The target was a bacterial nucleotide pyrophosphohydrolase.

Target sequence: MNKLAQTCHAIAVEKGFWDKERNIGEALMLIVTELAEAMEAHRKQDKENFNEEIADSFIRLLDLCGGLGIDIEAEIDKKSQKNKGRPYKHGKIC

Starting nanobody sequence (both chains are numbered sequentially): QVQLVESGGGLVQVGGSLRLSCVVSGSISDSYNLGWYRQAPGKRREMVADINADGNAYYAGSVKGRFTISRDNAKKTSYLQMNNVKPEDTGVYYCRLGAGGFYWGQGTQVTVSS

Co-folded model of the target and the binder:
């Protein structure tokens, strides 16, 4: 996943998306717009466009990870280990 | 807290060379990007160069082939070697840290004179 983030970020830089100081809030909202497009494709039963909008969402998110210096694999692993250790309801296992 | 301190700015002749340094101090994550942005009067800050933790460098088209970014991870330092400078390279150069957010130095002035 870190290799893919590096690739997505390198393309975004080459295409000029990082030429100016980026607004992180705007970058996050652009990812949300791709997910909204995926929801519209789902409503229209447009399977090809749905898959494309999901892919666009990952591309934008991975680009942002690359631009912010986030080790996304390490963060996912850390969170996944934490989630495995979460207790179930009834307190004693949790 | 994180601090970034730039150094090496100054006056340089057209076609000359200059080397900027940025030292990061304080507590940061193990993964971070170091970069250089510049700002001319009345303009927005623009990317000059960026280098990630793996040593992969990215450059603005206007500086590619003339500027080189590098980093020394032991010293938490980035360097921008500026060669064959042009009048349009004049501006305040800011060190940028990318570590789950953007952190900026106070800037160092570079002035290219004919």
């Amino acid at each position: 996943m870190n290799k893919l983030a590096q690739t997505c970020h390198a393309i975004a830089v080459e295409k000029g998306f990082w030429d100016k100081e980026r607004n992180i809030g705007e970058a996050l909202m652009l990812i949300v717009t791709e997910l909204a497009e995926a929801m519209e494709a789902h409503r229209k039963q447009d399977k090809e466009n749905f898959n494309e909008e999901i892919a666009d969402s990952f591309i934008r998110l991975l680009d942002l990870c690359g631009g912010l210096g986030i080790d996304i694999e390490a963060e996912i692993d850390k969170k996944s280990q934490k989630n495995k250790g979460r207790p179930y309801k009834h307190g004693k296992i949790c | 807290q994180v601090q970034l301190v730039e150094s090496g700015g100054g006056l340089v002749q057209v076609g000359g060379s200059l080397r900027l340094s940025c030292v990061v101090s304080g507590s940061i994550s193990d993964s971070y990007n170091l970069g250089w942005y510049r700002q001319a009067p009345g303009k927005r800050r623009e990317m000059v160069a960026d280098i990630n933790a793996d040593g992969n460098a990215y450059y603005a088209g206007s500086v590619k082939g003339r500027f080189t970014i590098s980093r020394d991870n032991a010293k938490k330092t980035s360097y921008l070697q500026m060669n064959n400078v042009k009048p349009e390279d004049t501006g305040v150069y800011y060190c940028r840290l990318g570590a789950g957010g953007f952190y900026w130095g106070q800037g160092t002035q570079v002035t290219v004179s004919s």

All structures and binding outcomes here were predicted by computer, and none was measured.

## Candidate 1

Editing the nanobody's Ala99 to Lys, Gly100 to Leu and Phe102 to Ile gave a poorer predicted binder than the parent sequence. In the parent's CDR3, Ala99 and Gly100 made backbone hydrogen bonds with target Leu68, while Phe102 lay against target Trp18, Ile24 and Leu68. The candidate could not be placed reliably, so its new contacts were unknown.

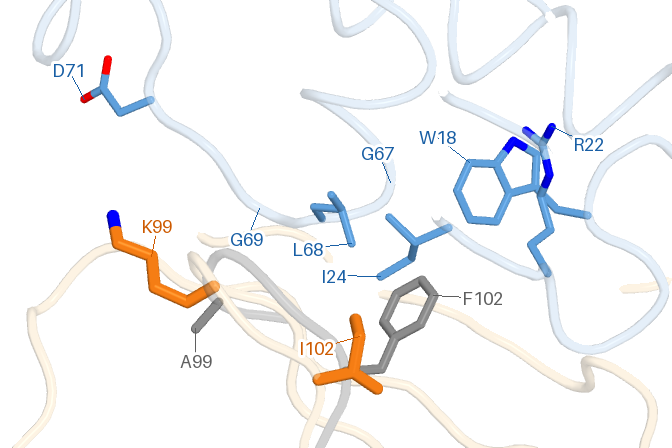
Phe102 to Ile and Ala99 to Lys, overlaid on the parent's pose near target Trp18, Ile24 and Leu68, with old side chains gray, new ones orange and target residues blue. These views use one predicted model apiece and draw its polar contacts as dashes; only those that persist from model to model count as bonds in the text.

## Candidate 2

With Asn33 to Arg, Asn52 to Asp and Arg96 to Lys, the nanobody was a poorer predicted binder. Asn33, in CDR1, had hydrogen-bonded to the backbone of target Gly66, whereas Asn52 and Arg96 only grazed target Gln6 and Gly67, respectively. A long arginine may not replace a short amide's bond, though the binding geometry was too uncertain to tell.

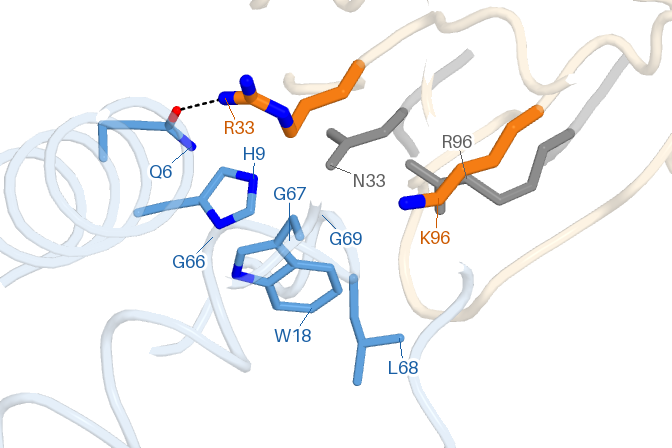
Asn33 to Arg and Arg96 to Lys near target Gly66 and Gly67.

## Candidate 3

Ser31 to Val, Gly98 to Phe and Gly100 to Ser together made a poorer predicted binder. Ser31 had hydrogen-bonded to the backbone of target Gly69 and rested against target Asp71. Valine lacks its hydroxyl, and the other edits added side chains near target Leu68. No dependable model of the complex emerged to separate these effects.

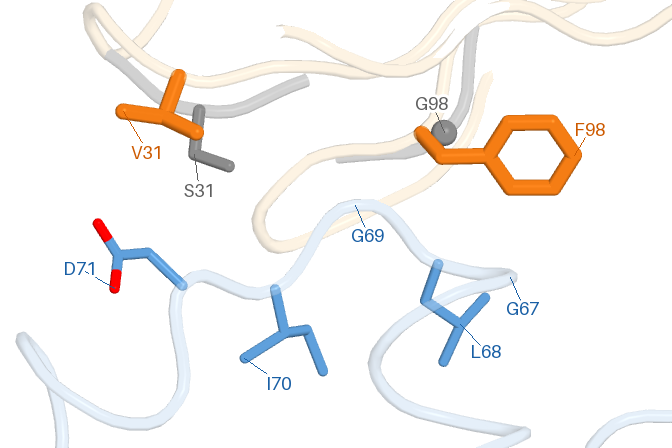
Ser31 to Val and Gly98 to Phe, overlaid on the parent's pose near target Leu68, Gly69 and Asp71.

## Candidate 4

The single edit Ala99 to Trp produced a poorer predicted binder. Alanine had bonded to target Leu68 through its backbone, which tryptophan could also do in principle. The bulky indole may have disturbed CDR3, although the candidate's placement was too doubtful to confirm it.

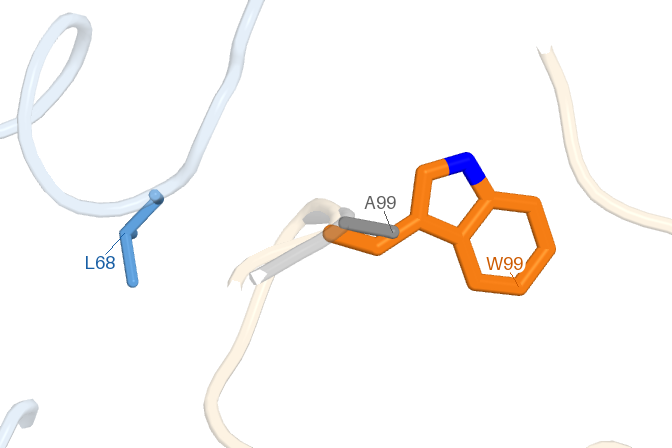
Ala99 to Trp beside target Leu68.

## Candidate 5

Combining Asn33 to Glu, Tyr58 to Asp and Gly98 to Arg yielded a poorer predicted binder. Tyr58, in CDR2, had covered His9, Ala10 and Val13 on a target helix. A small, charged aspartate seemed ill suited to that partly nonpolar surface, but the other edits also added charges, and the new contacts went unresolved.

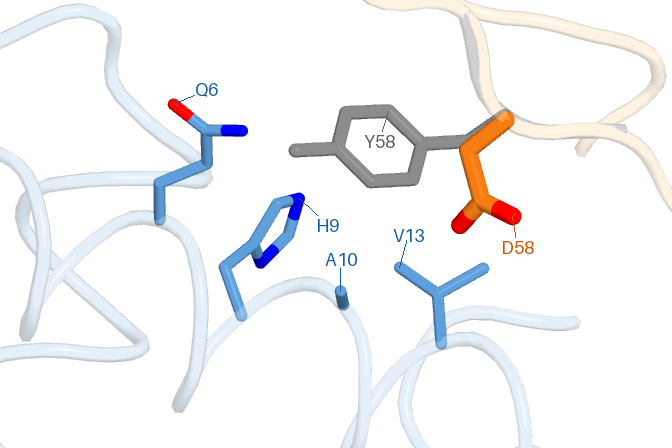
Tyr58 to Asp, overlaid on the parent's pose near target His9, Ala10 and Val13.

## Candidate 6

The candidate carrying Gly98 to Asn, Gly101 to Ile and Phe102 to Ile was a poorer predicted binder. Both glycines had brushed target Leu68, and Phe102 had filled the space beside it. Adding side chains may have changed how CDR3 bent, but there was no trustworthy pose to check.

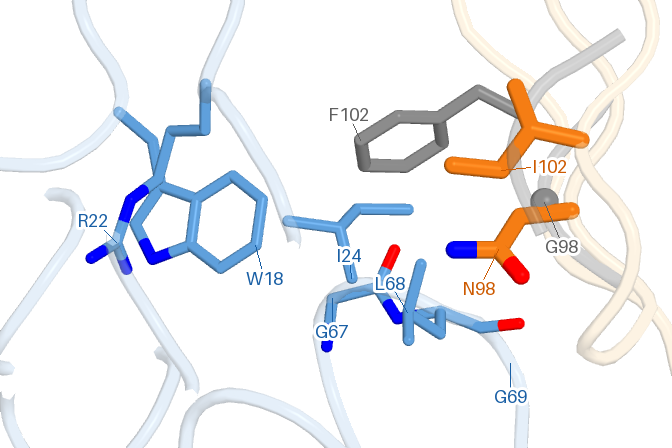
Phe102 to Ile and Gly98 to Asn, overlaid on the parent's pose near target Trp18, Ile24 and Leu68.

## Candidate 7

Tyr32 to Arg, Asn33 to Tyr and Gly101 to Ser resulted in a poorer predicted binder. Tyr32 and Gly101 had been peripheral, so the clearest contact at risk was Asn33's hydrogen bond to target Gly66. Tyrosine holds its polar group much farther out than asparagine, though the uncertain model left the cause open.

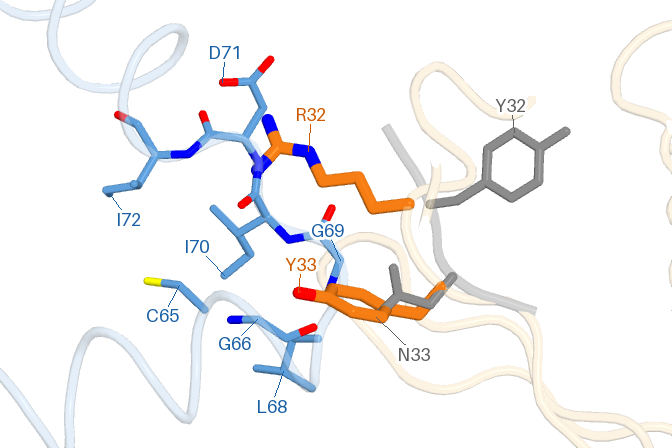
Asn33 to Tyr and Tyr32 to Arg, overlaid on the parent's pose near target Gly66 and Gly69.

## Candidate 8

Changing Asn52 to Arg, Tyr58 to Arg and Gly101 to Leu left the nanobody a poorer predicted binder. CDR2 gained positive charges and lost the ring that had faced target His9, Ala10 and Val13. That helical patch offered no acidic partner for arginine, a possible mismatch, although the new contacts could not be established.

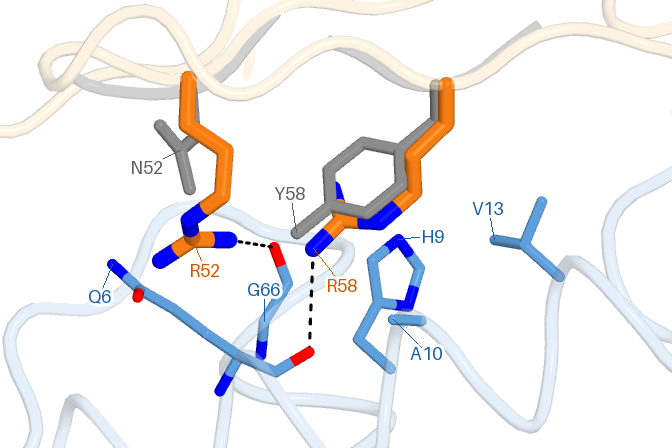
Tyr58 to Arg and Asn52 to Arg near target Gln6, His9 and Val13.

## Candidate 9

After Ser31 to Trp, Asn56 to Ile and Gly100 to Leu, the nanobody was a poorer predicted binder. The old residues had hydrogen-bonded to target Gly69, Gln6 and Leu68, respectively. All the replacements were larger or more hydrophobic, but without a credible complex the decline could not be traced to any of them.

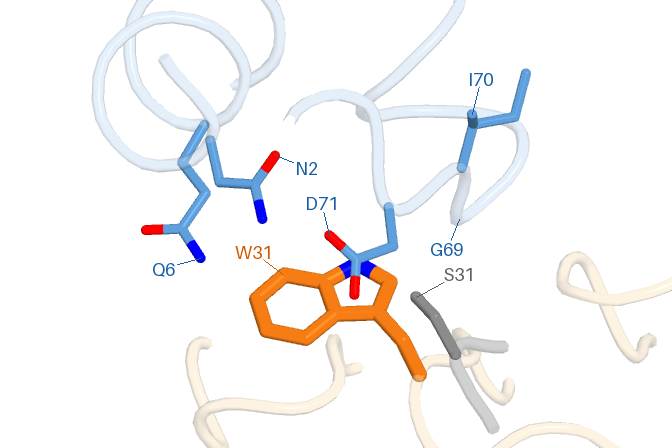
Ser31 to Trp near target Gly69 and Asp71.

## Candidate 10

Gly98 to His, Gly101 to Pro and Phe102 to Tyr made for a poorer predicted binder. All sat near target Leu68. Proline restricts a backbone that glycine leaves flexible, and tyrosine added a hydroxyl to the ring facing target Trp18 and Ile24. The candidate's position was too unsure to show what mattered.

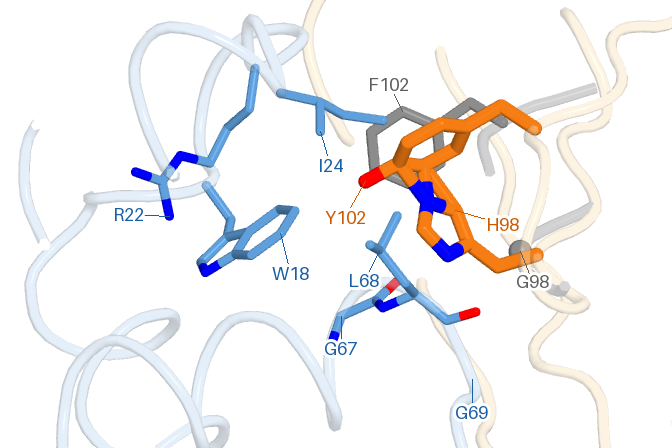
Phe102 to Tyr and Gly98 to His, overlaid on the parent's pose near target Trp18, Ile24 and Leu68.

## Candidate 11

Taken together, Asn33 to Asp, Tyr58 to Phe and Gly98 to Asp gave a poorer predicted binder. Phenylalanine kept a ring for the target helix, but aspartate cannot donate a hydrogen bond to a backbone carbonyl, as Asn33 probably did at target Gly66. With no reliable structure, the conservative edit at 58 could not be judged separately.

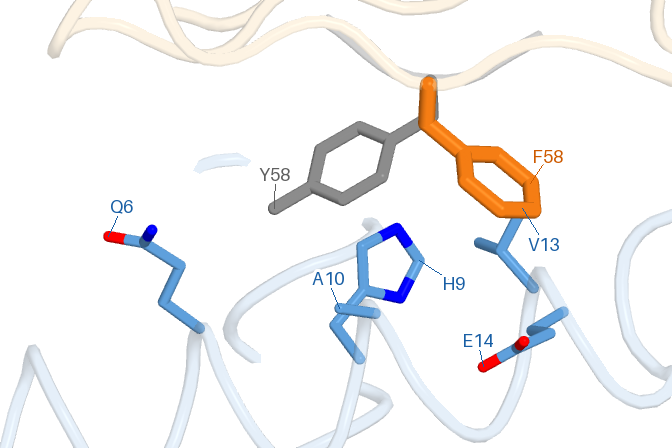
Tyr58 to Phe, overlaid on the parent's pose near target His9, Ala10 and Val13.

## Candidate 12

The edits Ser31 to Asn, Asp54 to Ser and Arg96 to Glu led to a poorer predicted binder. They altered the residue bonded to target Gly69, removed a charge near target Gln6 and reversed one near target Gly67. The new contacts were undetermined, so the result went unexplained.

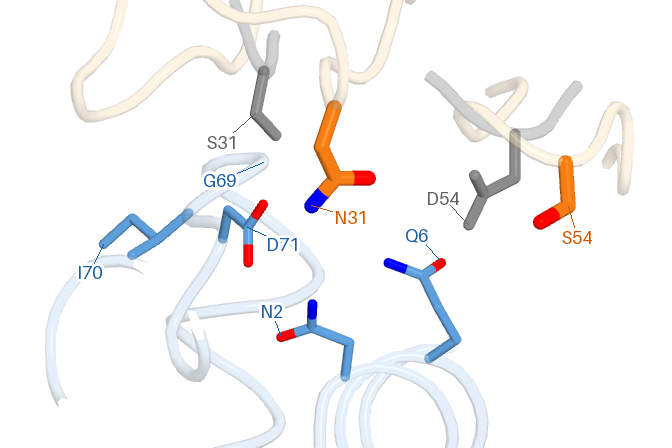
Ser31 to Asn and Asp54 to Ser near target Gln6, Gly69 and Asp71.

## Candidate 13

The single edit Phe102 to Gln produced a far better predicted binder, which became the parent sequence. Phenylalanine had contacted target Trp18, Ile24 and Leu68. Glutamine stayed against Ile24 and added a hydrogen bond to the backbone of target Arg22, while the nanobody's framework Tyr37 gained contact with target Glu21. A slimmer, polar side chain may have let the nanobody settle more comfortably against this target loop.

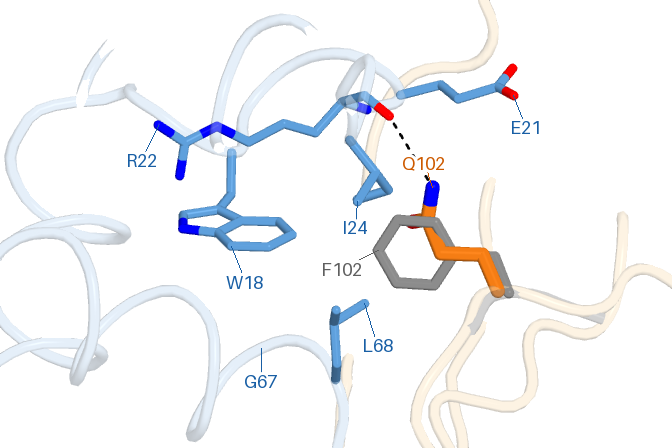
Phe102 to Gln near target Trp18, Arg22 and Ile24.

## Candidate 14

Gly98 to Ala, Ala99 to Gln and Gly101 to Asn gave a better predicted binder, and all were carried forward. Alanine's methyl group rested on target Leu68, which glycine had only skimmed. Gln99 kept the backbone bond to Leu68, and Asn101 made no lasting target contact. Elsewhere, the nanobody's Asp54 gained a hydrogen bond to target Gln6.

The snugger fit at 98 may have helped, though it was not tested alone. Gln102 lost its contacts with target Arg22 and Ile24, suggesting that neither was essential.

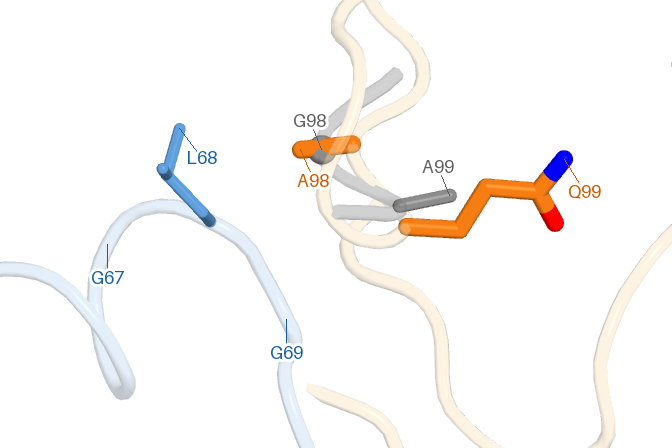
Gly98 to Ala and Ala99 to Gln beside target Leu68 and Gly69.

## Candidate 15

With Tyr59 to Trp, Arg96 to Ile and Gly100 to Ser, the nanobody was a far poorer predicted binder. Position 59 remained marginal to target Val13. Isoleucine gave up the hydrogen bond that Arg96 made to the backbone of target Gly67 in this parent, and Ser100 lost glycine's backbone bond to target Leu68.

The framework also shifted: Tyr37 and Met47 gained contacts with target Trp18 and Val13, but Tyr37's contact and Arg45's backbone bond with target Glu21 vanished, as did Glu46's salt bridge to target Lys20. Loosening CDR3 may have unsettled the wider interface. The parent sequence was kept.

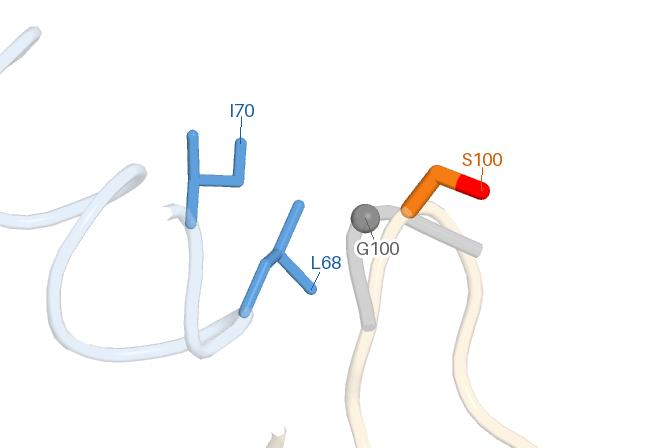
Gly100 to Ser near target Leu68 and Ile70.

## Candidate 16

Ser31 to Gln, Asn56 to Leu and Gln99 to Asn yielded a better predicted binder, the new parent sequence. Leu56 lay against target Gln6, which Asn56 had by then only grazed, and Asn99 preserved the backbone bond to target Leu68. The nanobody's Met47 also gained contact with target Trp18.

Gln31 gave up serine's hydrogen bond to target Gly69, and the nanobody's Asn33 lost one to target Gly67. Closer nonpolar contact may have outweighed these losses, but no edit could be credited individually.

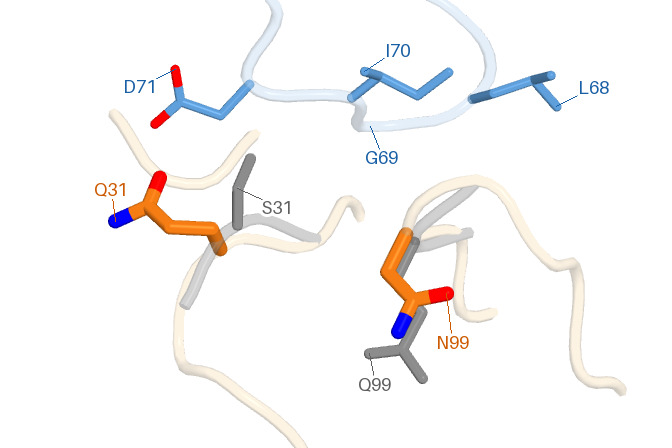
Ser31 to Gln and Gln99 to Asn near target Leu68, Gly69 and Asp71.

## Candidate 17

On its own, Tyr58 to Arg made a far poorer predicted binder and was not kept. Arginine still reached target His9, Ala10 and Val13 and even added a hydrogen bond to the backbone of target Gln6, while the nanobody's Met47 lost contact with target Trp18. The contacts alone hardly explained so large a drop. A flexible, charged chain probably covered this helix less well than a flat ring.

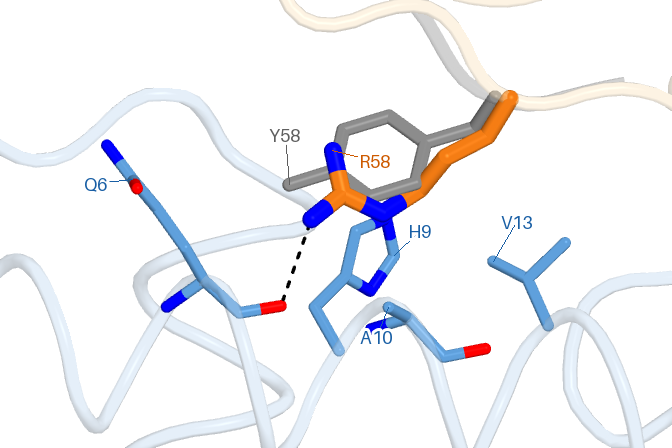
Tyr58 to Arg near target Gln6, His9, Ala10 and Val13.

## Candidate 18

Gln31 to Ser, Ala98 to Gly and Gln102 to Phe, all returns to starting residues, gave a far poorer predicted binder. Ser31 hydrogen-bonded to the backbone of target Gly69 and Asp71, and Phe102 met target Trp18, Ile24, Gly67 and Leu68, where glutamine had contacted Leu68. However, Gly98 lost alanine's close fit to Leu68.

Elsewhere in the nanobody, Asn33 regained its bond to target Gly67, but Arg96 lost its own, and Met47 and Leu56 lost contact with target Trp18 and Gln6. The decline agreed with the isolated benefit of Gln102, although the other edits could have contributed. The parent sequence stayed.

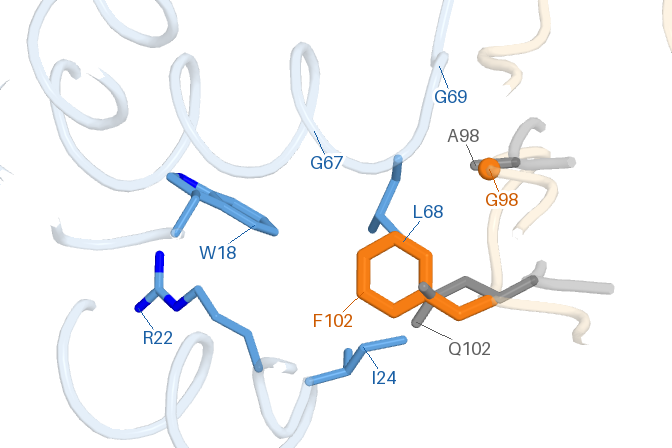
Gln102 to Phe and Ala98 to Gly near target Trp18, Ile24 and Leu68.

## The resulting design

Candidate 16 was the best overall, a far better predicted binder than the start, with a moderately confident interface. It differed from the start at Gln31, Leu56, Ala98, Asn99, Asn101 and Gln102.

Final sequence: QVQLVESGGGLVQVGGSLRLSCVVSGSISDQYNLGWYRQAPGKRREMVADINADGLAYYAGSVKGRFTISRDNAKKTSYLQMNNVKPEDTGVYYCRLANGNQYWGQGTQVTVSS

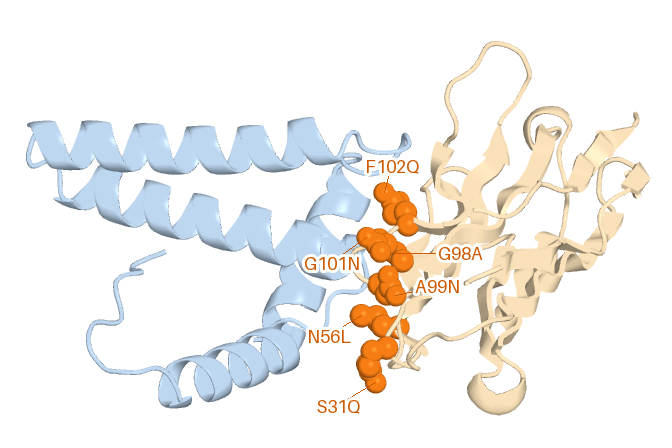
The whole final complex, with the target pale blue, the nanobody pale orange and side chains that differ from the start as orange spheres.

The predictions favored a CDR3 fitted closely around target Leu68, with a small alanine at 98 and backbone hydrogen bonds from 99 and Gly100. Position 99 accepted glutamine or asparagine. Glutamine in place of phenylalanine at 102 was the clearest gain. Nearby, the favored design used polar Asn33 and Arg96 to bond to the backbone of target Gly66 and Gly67.

On the target helix, the predictions favored aromatic Tyr58 over His9, Ala10 and Val13, with Leu56 against target Gln6 and Asp54 hydrogen-bonded to it. The framework, never edited, held the target loop: Met47 met Trp18 and the Asp19 backbone, Glu46 and Arg45 formed salt bridges with Lys20 and Glu21, and Tyr37 and Trp104 lay against Glu21.

The predictions argued most directly against tryptophan at 99, arginine at 58 and phenylalanine at 102. Replacing Asn33, Arg96 or Gly100, or putting anything larger than alanine at 98, also accompanied poorer predicted binding, though always alongside other edits.